A binder at this site has to cover bulky aromatic side chains while accommodating the charged and polar groups scattered among them. The target is a bacterial nucleotidyltransferase family protein, and the binder is a 63-residue minibinder that meets it with two helices. All structures and binding outcomes here are computational estimates, and none has been measured.

Target sequence: MVKEQLLTDIENEPPNYITSKWVVERVPFIFNGDIELYIDWKERLSLLIGVDSKSIVFTGSSAVGFSLNPEKNFKPFDESSDVDVAIISTHYFNISWHYLRNIGTDLFRLKPKEKNAIDDHRQRLIYWGTIATDKIVQLLPFGKKWVDAIDNMRTIEPTKDREINFRIYKDFEALRSYQTGSIKKLKDTLLKP

Starting binder: GLELEDMHRDPDGEFVLNFPKDDPFPDQRFLRFRDEFRREFGDSEEAQRIFGDLFNQFLEIFQ

In silico complex, binder last:
């Protein structure tokens, strides 16, 4: 089983290697071994948002095959699962940074959920070199473009009718650090008596 | 601790950002500083809190 193989790797391998094997170098679980579908999926998105296909990386349960969040009891990836996709782009990160830094008094016009998301970015996510777009994409200068891209990708397999969550990473180092940090937390949780 | 060029400790031990208000490229400087800070202070929750305070200082200087 996918879970048992990951647990063996957690016991025997460094977190950075696990990140490579299960996320960065992997044909994501959702594609069921169909590398040509995976290539075509990424090419379509790359044209819609203007990033290289190599800069599109699946994360989370759609990549691994089950949730790595212990609170979800390692729920298997299924028809109800979200799809989490990393977009590695210094360009989009810098645009997002500029917005977050220059919002000024417009902050007072935002809904509480949006304000909380901006505060979380200022306090935490910028330090990690990442932008979680799910709560703020509509505020960003490229937001309509990305919403339209998500809607398009929701019309084709394997992401048809699924929720797709994009996360921007400043560069590949930021992606690797963030994912490896998550693996370290999982390892510490599972190997604790 | 290590010290970075773009910050110092005040007499009370608090971290203070050393950015001049007339810096012509403050965004580029701050993103470089973020990379340097993370390299030196790592990924702990304490490092994140210290960085958050420095980011607030940046916003106060450059709006």
């Amino acid at each position: 089983m996918v879970k048992e193989q990951l647990l063996t790797d957690i016991e025997n391998e460094p977190p950075n290697y696990i990140t490579s094997k299960w996320v960065v170098e992997r044909v994501p679980f959702i594609f069921n071994g169909d590398i040509e579908l995976y290539i075509d999926w990424k090419e379509r998105l790359s044209l819609l948002i203007g990033v290289d296909s190599k800069s599109i990386v699946f994360t989370g349960s759609s990549a691994v095959g089950f949730s790595l969040n212990p609170e979800k009891n390692f729920k298997p990836f299924d028809e109800s699962s979200d799809v989490d996709v990393a977009i590695i782009s210094t360009h989009y990160f810098n645009i997002s940074w500029h917005y977050l830094r220059n919002i000024g008094t417009d902050l007072f016009r935002l809904k509480p959920k949006e304000k909380n998301a901006i505060d979380d970015h200022r306090q935490r996510l910028i330090y990690w070199g990442t932008i979680a777009t799910d709560k703020i994409v509509q505020l960003l200068p490229f937001g309509k473009k990305w919403v339209d891209a998500i809607d398009n990708m929701r019309t084709i397999e394997p992401t048809k009718d699924r929720e797709i969550n994009f996360r921007i990473y400043k560069d590949f180092e930021a992606l690797r650090s963030y994912q490896t940090g998550s693996i370290k937390k999982l390892k510490d949780t599972l190997l604790k008596p | 601790g290590l010290e970075l060029e773009d910050m110092h400790r005040d007499p009370d031990g608090e971290f203070v950002l050393n950015f001049p208000k007339d810096d012509p490229f403050p965004d580029q400087r701050f993103l470089r500083f973020r990379d340097e800070f993370r390299r030196e202070f790592g990924d702990s929750e304490e490092a994140q809190r210290i960085f958050g305070d420095l980011f607030n200082q940046f916003l106060e200087i450059f709006q």

The mostly helical site includes the target's aromatic W97, Y127 and W128, aliphatic I126, basic R101, R122, R124 and K170, and acidic E173. Each trial mutates the template, meaning the best design so far, and is compared with it. The starting binder is the first template.

Trial 1 is L59F, in the binder's second helix, where leucine rests against the target's R101 and R122. The thing to know about L59F is that it is predicted to weaken the interaction. The variant has no reliable placement on the target, so its contacts are unknown. A rigid ring may fit less well than leucine between the two arginine side chains.

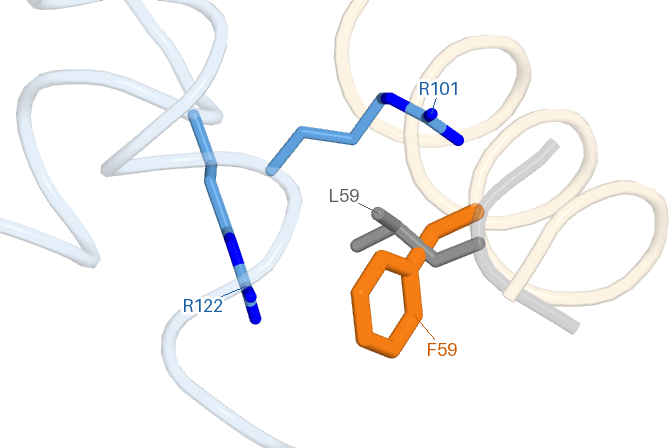
L59F beside the target's R101 and R122, with the old side chain in gray, the new one in orange and target residues in blue. Each close-up shows one of several predicted models, with close polar atoms joined by dashes; a bond that most other predictions lack is treated as absent in the text.

Trial 2 is F37I+Q48W+F55K+F62Y. In the template, F37 lies against the target's Y127, and Q48 touches R124 and Y127 while hydrogen bonding to W128. F55 contacts W97, R122 and I126, and the backbone of F62 hydrogen bonds to R101. Under these mutations, predicted affinity moves downward, and the binding geometry becomes uncertain. Lysine at 55 would put a positive charge in a largely hydrophobic spot beside R122, but any of the four changes could be responsible.

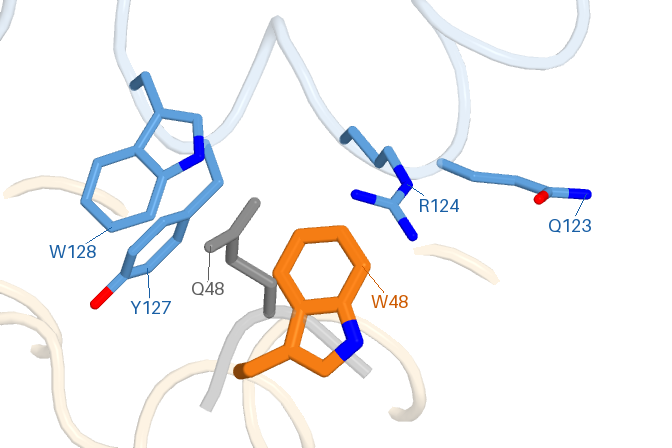
Q48W with the target's Q123, R124, Y127 and W128.

Trial 3 is F62D, in the loop at the binder's C-terminal end, where the backbone hydrogen bonds to the target's R101. The computed outcome, with the template as the point of comparison, is a loss. No dependable complex emerges. Aspartate might seem a natural partner for arginine and could keep a backbone bond, so the contacts do not explain this result. The phenylalanine ring may help hold the end of the binder in place.

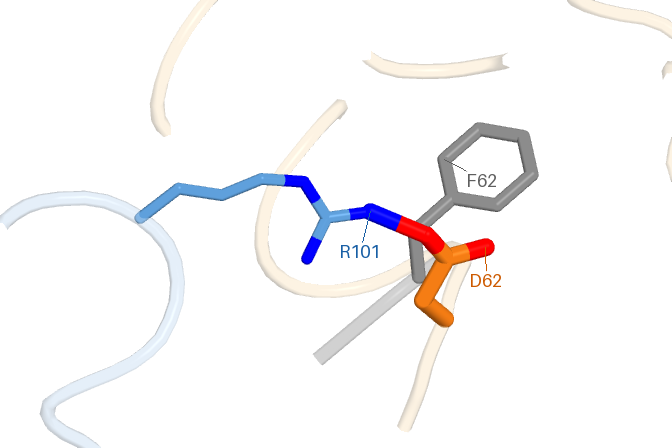
F62D near the target's R101.

Trial 4 is F55W, at the second-helix residue that contacts the target's W97, R122 and I126. Following F55W, modelled binding is reduced, and the binder's position is poorly defined. Tryptophan keeps the aromatic character but is larger, which suggests that the space among these target residues is about the size of a phenylalanine.

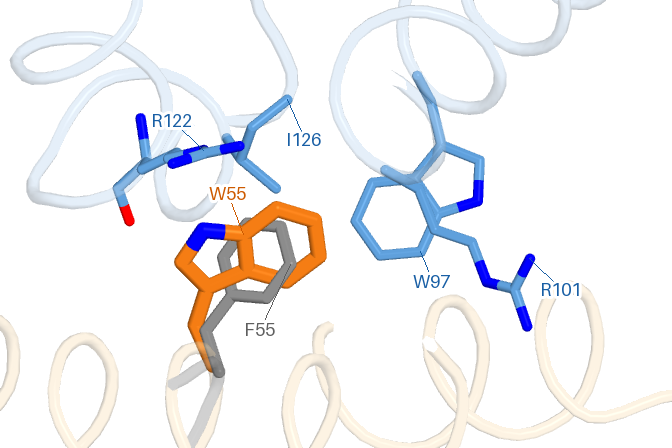
F55W among the target's W97, R101, R122 and I126.

Trial 5 is P26D+R34E+F37L+L59F. In the first helix, P26 only grazes the target's R101, F37 lies against Y127, and R34 hydrogen bonds to the backbone of I126 and Y127 while sitting near the like-charged K170. L59 contacts R101 and R122. The prediction suggests much poorer binding, with no trustworthy arrangement to inspect. L59F is unfavorable by itself, and the larger drop hints that the other mutations add to the cost, though their shares cannot be separated.

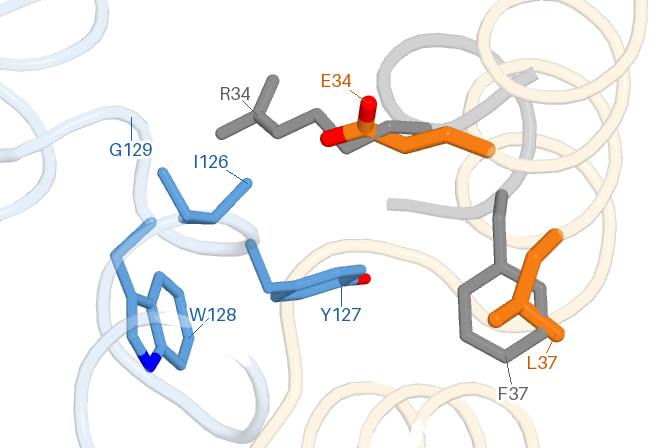
R34E and F37L with the target's I126, Y127, W128 and G129.

Trial 6 is F51L, in the second helix, where the phenylalanine sits against the target's Y127. This mutation is predicted to weaken the interaction greatly, and the model cannot place the variant with confidence. Leucine is still hydrophobic, so the likely requirement is the reach and flat face of the ring, whether for meeting Y127 or for supporting the binder's own helices.

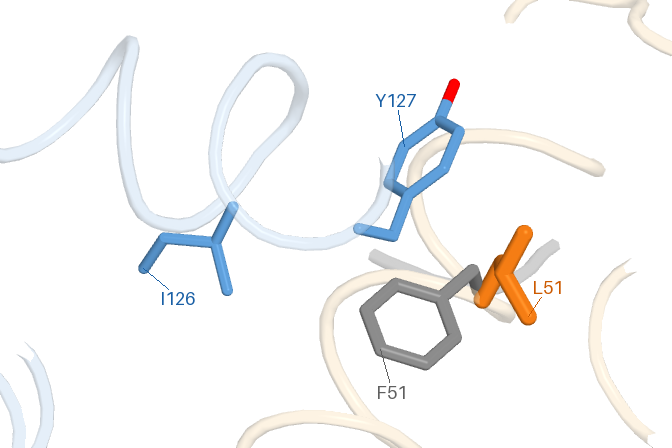
F51L beside the target's I126 and Y127.

Trial 7 is P26K+G42V+D43S+F55A. P26 is at the fringe of the target's R101, and F55 contacts W97, R122 and I126. In the loop between the binder's helices, the G42 backbone hydrogen bonds to Y127 and D43 touches W128. Under this set, expected affinity falls steeply, and no clear binding mode remains. Alanine could leave a cavity at 55, and valine could strain a turn built around glycine, but neither is tested alone.

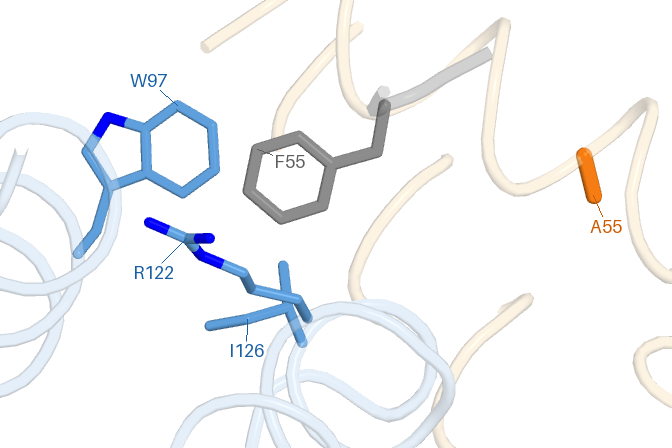
F55A overlaid on the template's pose, with the target's W97, R122 and I126.

Trial 8 is D35Q, at a first-helix aspartate that forms a salt bridge with the target's K170. The predicted outcome is a wash, and the template keeps D35. Glutamine makes no persistent contact with the target, so the salt bridge is lost at little apparent cost. It may be exposed enough that water substitutes for it easily.

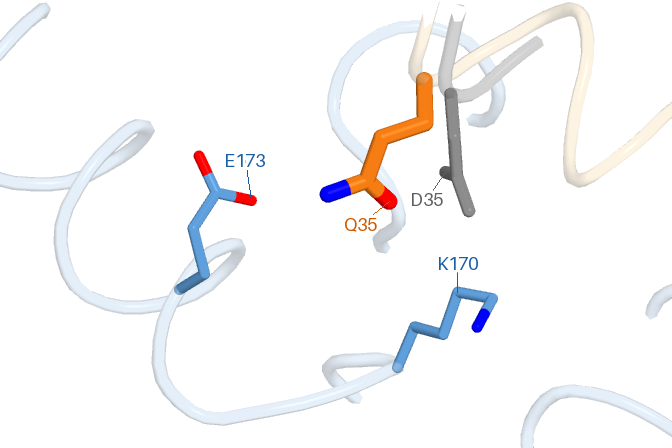
D35Q near the target's K170 and E173.

Trial 9 is D27S, which alters another first-helix aspartate, this one paired with the target's R101. Following D27S, predicted binding is reduced, and the complex is too uncertain to read. Serine is shorter and uncharged, so the loss of the salt bridge is a plausible cause.

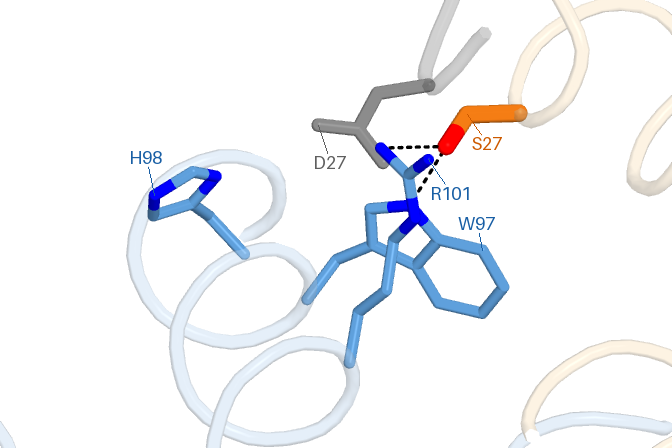
D27S with the target's W97, H98 and R101.

Trial 10 is D27Q, which replaces the same partner of R101 with a longer polar side chain. The calculation suggests poorer binding, again without a settled pose. Since neither a short nor a long neutral residue substitutes for D27, the negative charge probably matters. The binder's F58, L59 and F62 also gather around R101, which could make this salt bridge more sheltered and more valuable than the one at D35.

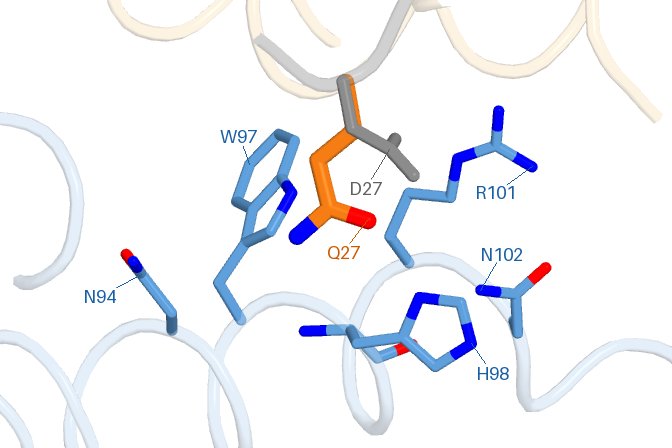
D27Q overlaid on the template's pose, with the target's N94, W97, H98, R101 and N102.

Trial 11 is R34Q. The arginine hydrogen bonds to the target's backbone at I126 and Y127, with its positive charge close to K170. R34Q is predicted to strengthen the interaction greatly, and the variant becomes the template. Q34 keeps a hydrogen bond to the I126 backbone and adds one to W97, while the binder's N56 gains one to Q123. A neutral amide probably suits this spot because it can both donate and accept hydrogen bonds without repelling K170. Glutamate also removes the positive charge, but the accompanying mutations in trial 5 obscure its own effect.

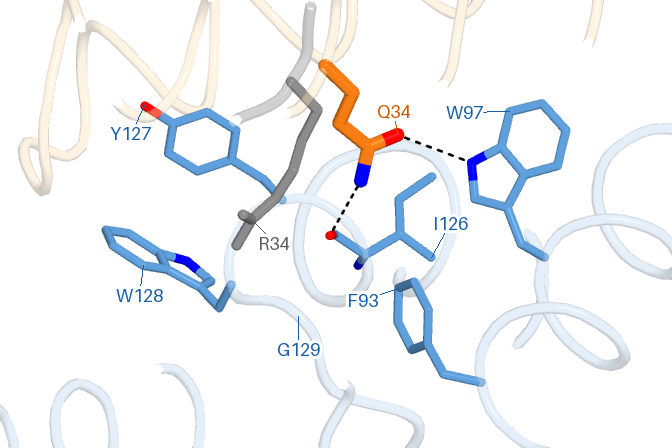
R34Q with the target's F93, W97, I126, Y127, W128 and G129.

Trial 12 is D43P+Q48R+G52S+N56Y. In the current template, D43 touches the target's W128 and hydrogen bonds to S177. Q48 lies against R124, Y127 and W128, with a hydrogen bond to W128. G52 only brushes R122 and Q123, and N56 hydrogen bonds to Q123. Under these mutations, predicted affinity moves upward, and all four join R34Q in the template.

P43 keeps the W128 contact and gives up the bond to S177. R48 lies along the same target residues as the glutamine but hydrogen bonds to the Q123 backbone. S52 now meets Q123, Y56 covers R122 and Q123, and the binder's R38 gains a salt bridge to E173. Fuller coverage of this stretch of target helix and a stiffer binder loop may both help, but the gain belongs to the set as a whole.

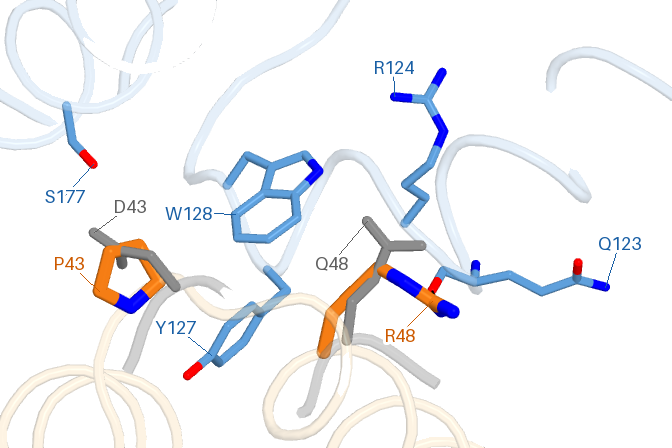
Q48R and D43P with the target's Q123, R124, Y127, W128 and S177.

Trial 13 is R38M+F51M+S52L+F62D. R38 rests on the target's Y127, pairs with E173 and hydrogen bonds to S177. F51 contacts I126 and Y127, S52 meets Q123, and the F62 backbone bonds to R101. The computed outcome is a large loss, with no credible docking. Methionine cannot make the polar bonds of R38, position 51 again loses its ring, and F62D is unfavorable alone in trial 3, so several causes are possible.

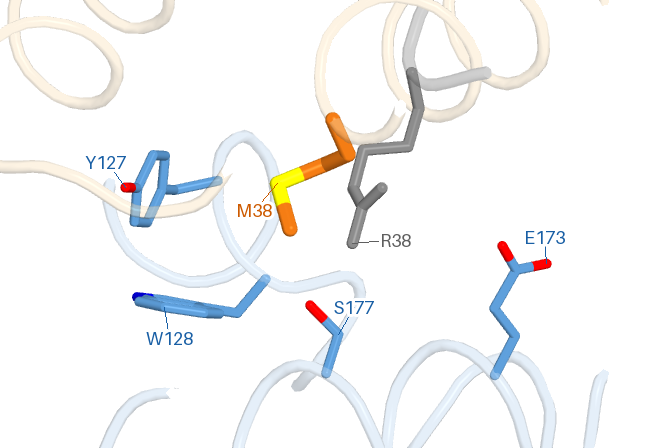
R38M with the target's Y127, W128, E173 and S177.

Trial 14 is F30M, where the first-helix phenylalanine lies against the target's W97. Following F30M, modelled binding is enhanced, and the mutation is carried into the template. M30 still contacts W97, while the binder's F51 loses its contact with I126. The contacts alone do not account for the gain, though flexible methionine may conform to the tryptophan more easily than a rigid ring does.

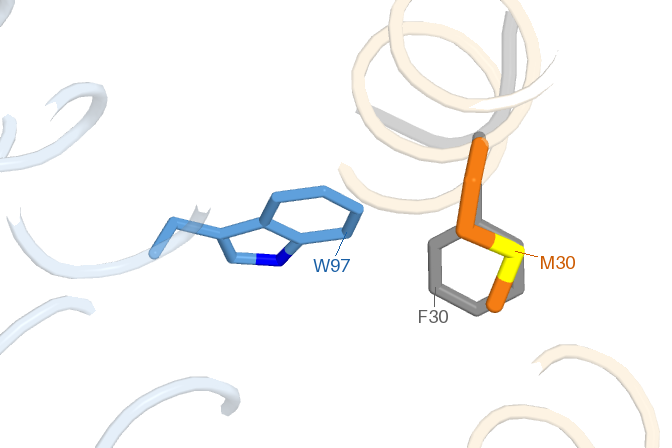
F30M beside the target's W97.

Trial 15 is F41S, at a first-helix residue that makes only glancing contact with the target's Y127. The prediction suggests much poorer binding and yields no reliable pose. So slight a contact hardly explains the drop. F41 may instead support the binder's fold next to the loop that meets Y127 and W128, a job that a small polar serine would do poorly.

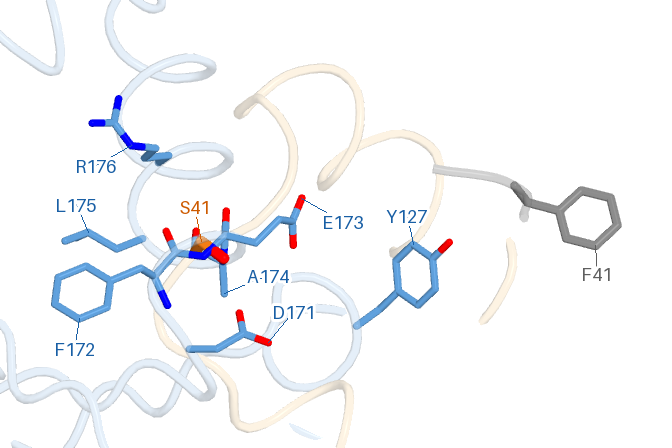
F41S overlaid on the template's pose, with the target's Y127 and D171 through R176.

Trial 16 is R48H. The arginine hydrogen bonds to the backbone of the target's Q123 and lies along R124, Y127 and W128. R48H is predicted to weaken the interaction greatly, so R48 stays. H48 still touches R124 and Y127 but loses W128 and the hydrogen bond, and the binder's L59 loses contact with R122. Glutamine and arginine each reach a hydrogen-bonding partner from here, so a flexible chain with a polar tip probably fits better than a ring.

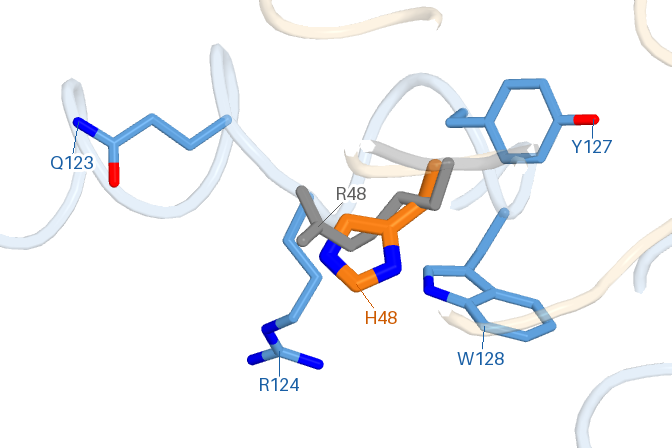
R48H with the target's Q123, R124, Y127 and W128.

The best design overall is the template from trial 14, which carries F30M+R34Q+D43P+Q48R+G52S+N56Y. It is predicted to bind far better than the starting binder, through a confidently modelled interface.

Final binder: GLELEDMHRDPDGEFVLNFPKDDPFPDQRMLRFQDEFRREFGPSEEARRIFSDLFYQFLEIFQ

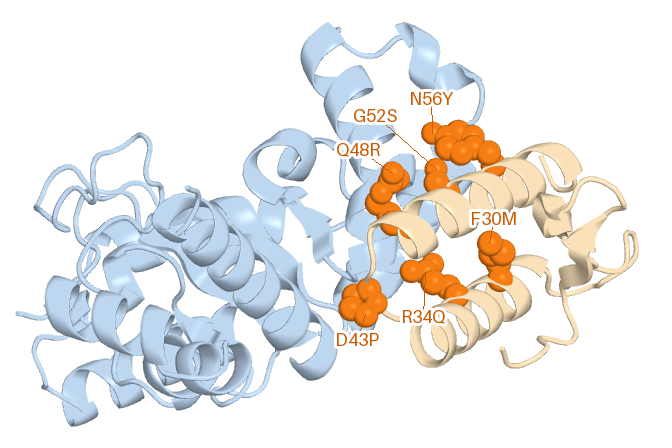
The final complex, with the target in pale blue, the binder in pale orange and the side chains that differ from the start as orange spheres.

The predictions favor a binder that covers the target's W97 and Y127 with closely fitted hydrophobic side chains. Around W97, these are methionine at 30, L31, F55 and F58. Around Y127, F51 appears especially important, with F37 alongside it. On the polar side, the predictions favor aspartate at 27 for the target's R101, neutral glutamine at 34 for W97 and the I126 backbone, and a long hydrogen-bonding side chain at 48, arginine in the best design. P43, S52 and Y56 are supported only as a group with R48. R38 pairs with the target's E173 but is never tested alone, while the D35 salt bridge to K170 appears dispensable.

The predictions argue against arginine at 34 near K170, neutral replacements for D27, histidine at 48, leucine at 51, and extra bulk at 55 or 59. They also favor keeping F41 and F62, whose side chains seem to matter more than their target contacts suggest.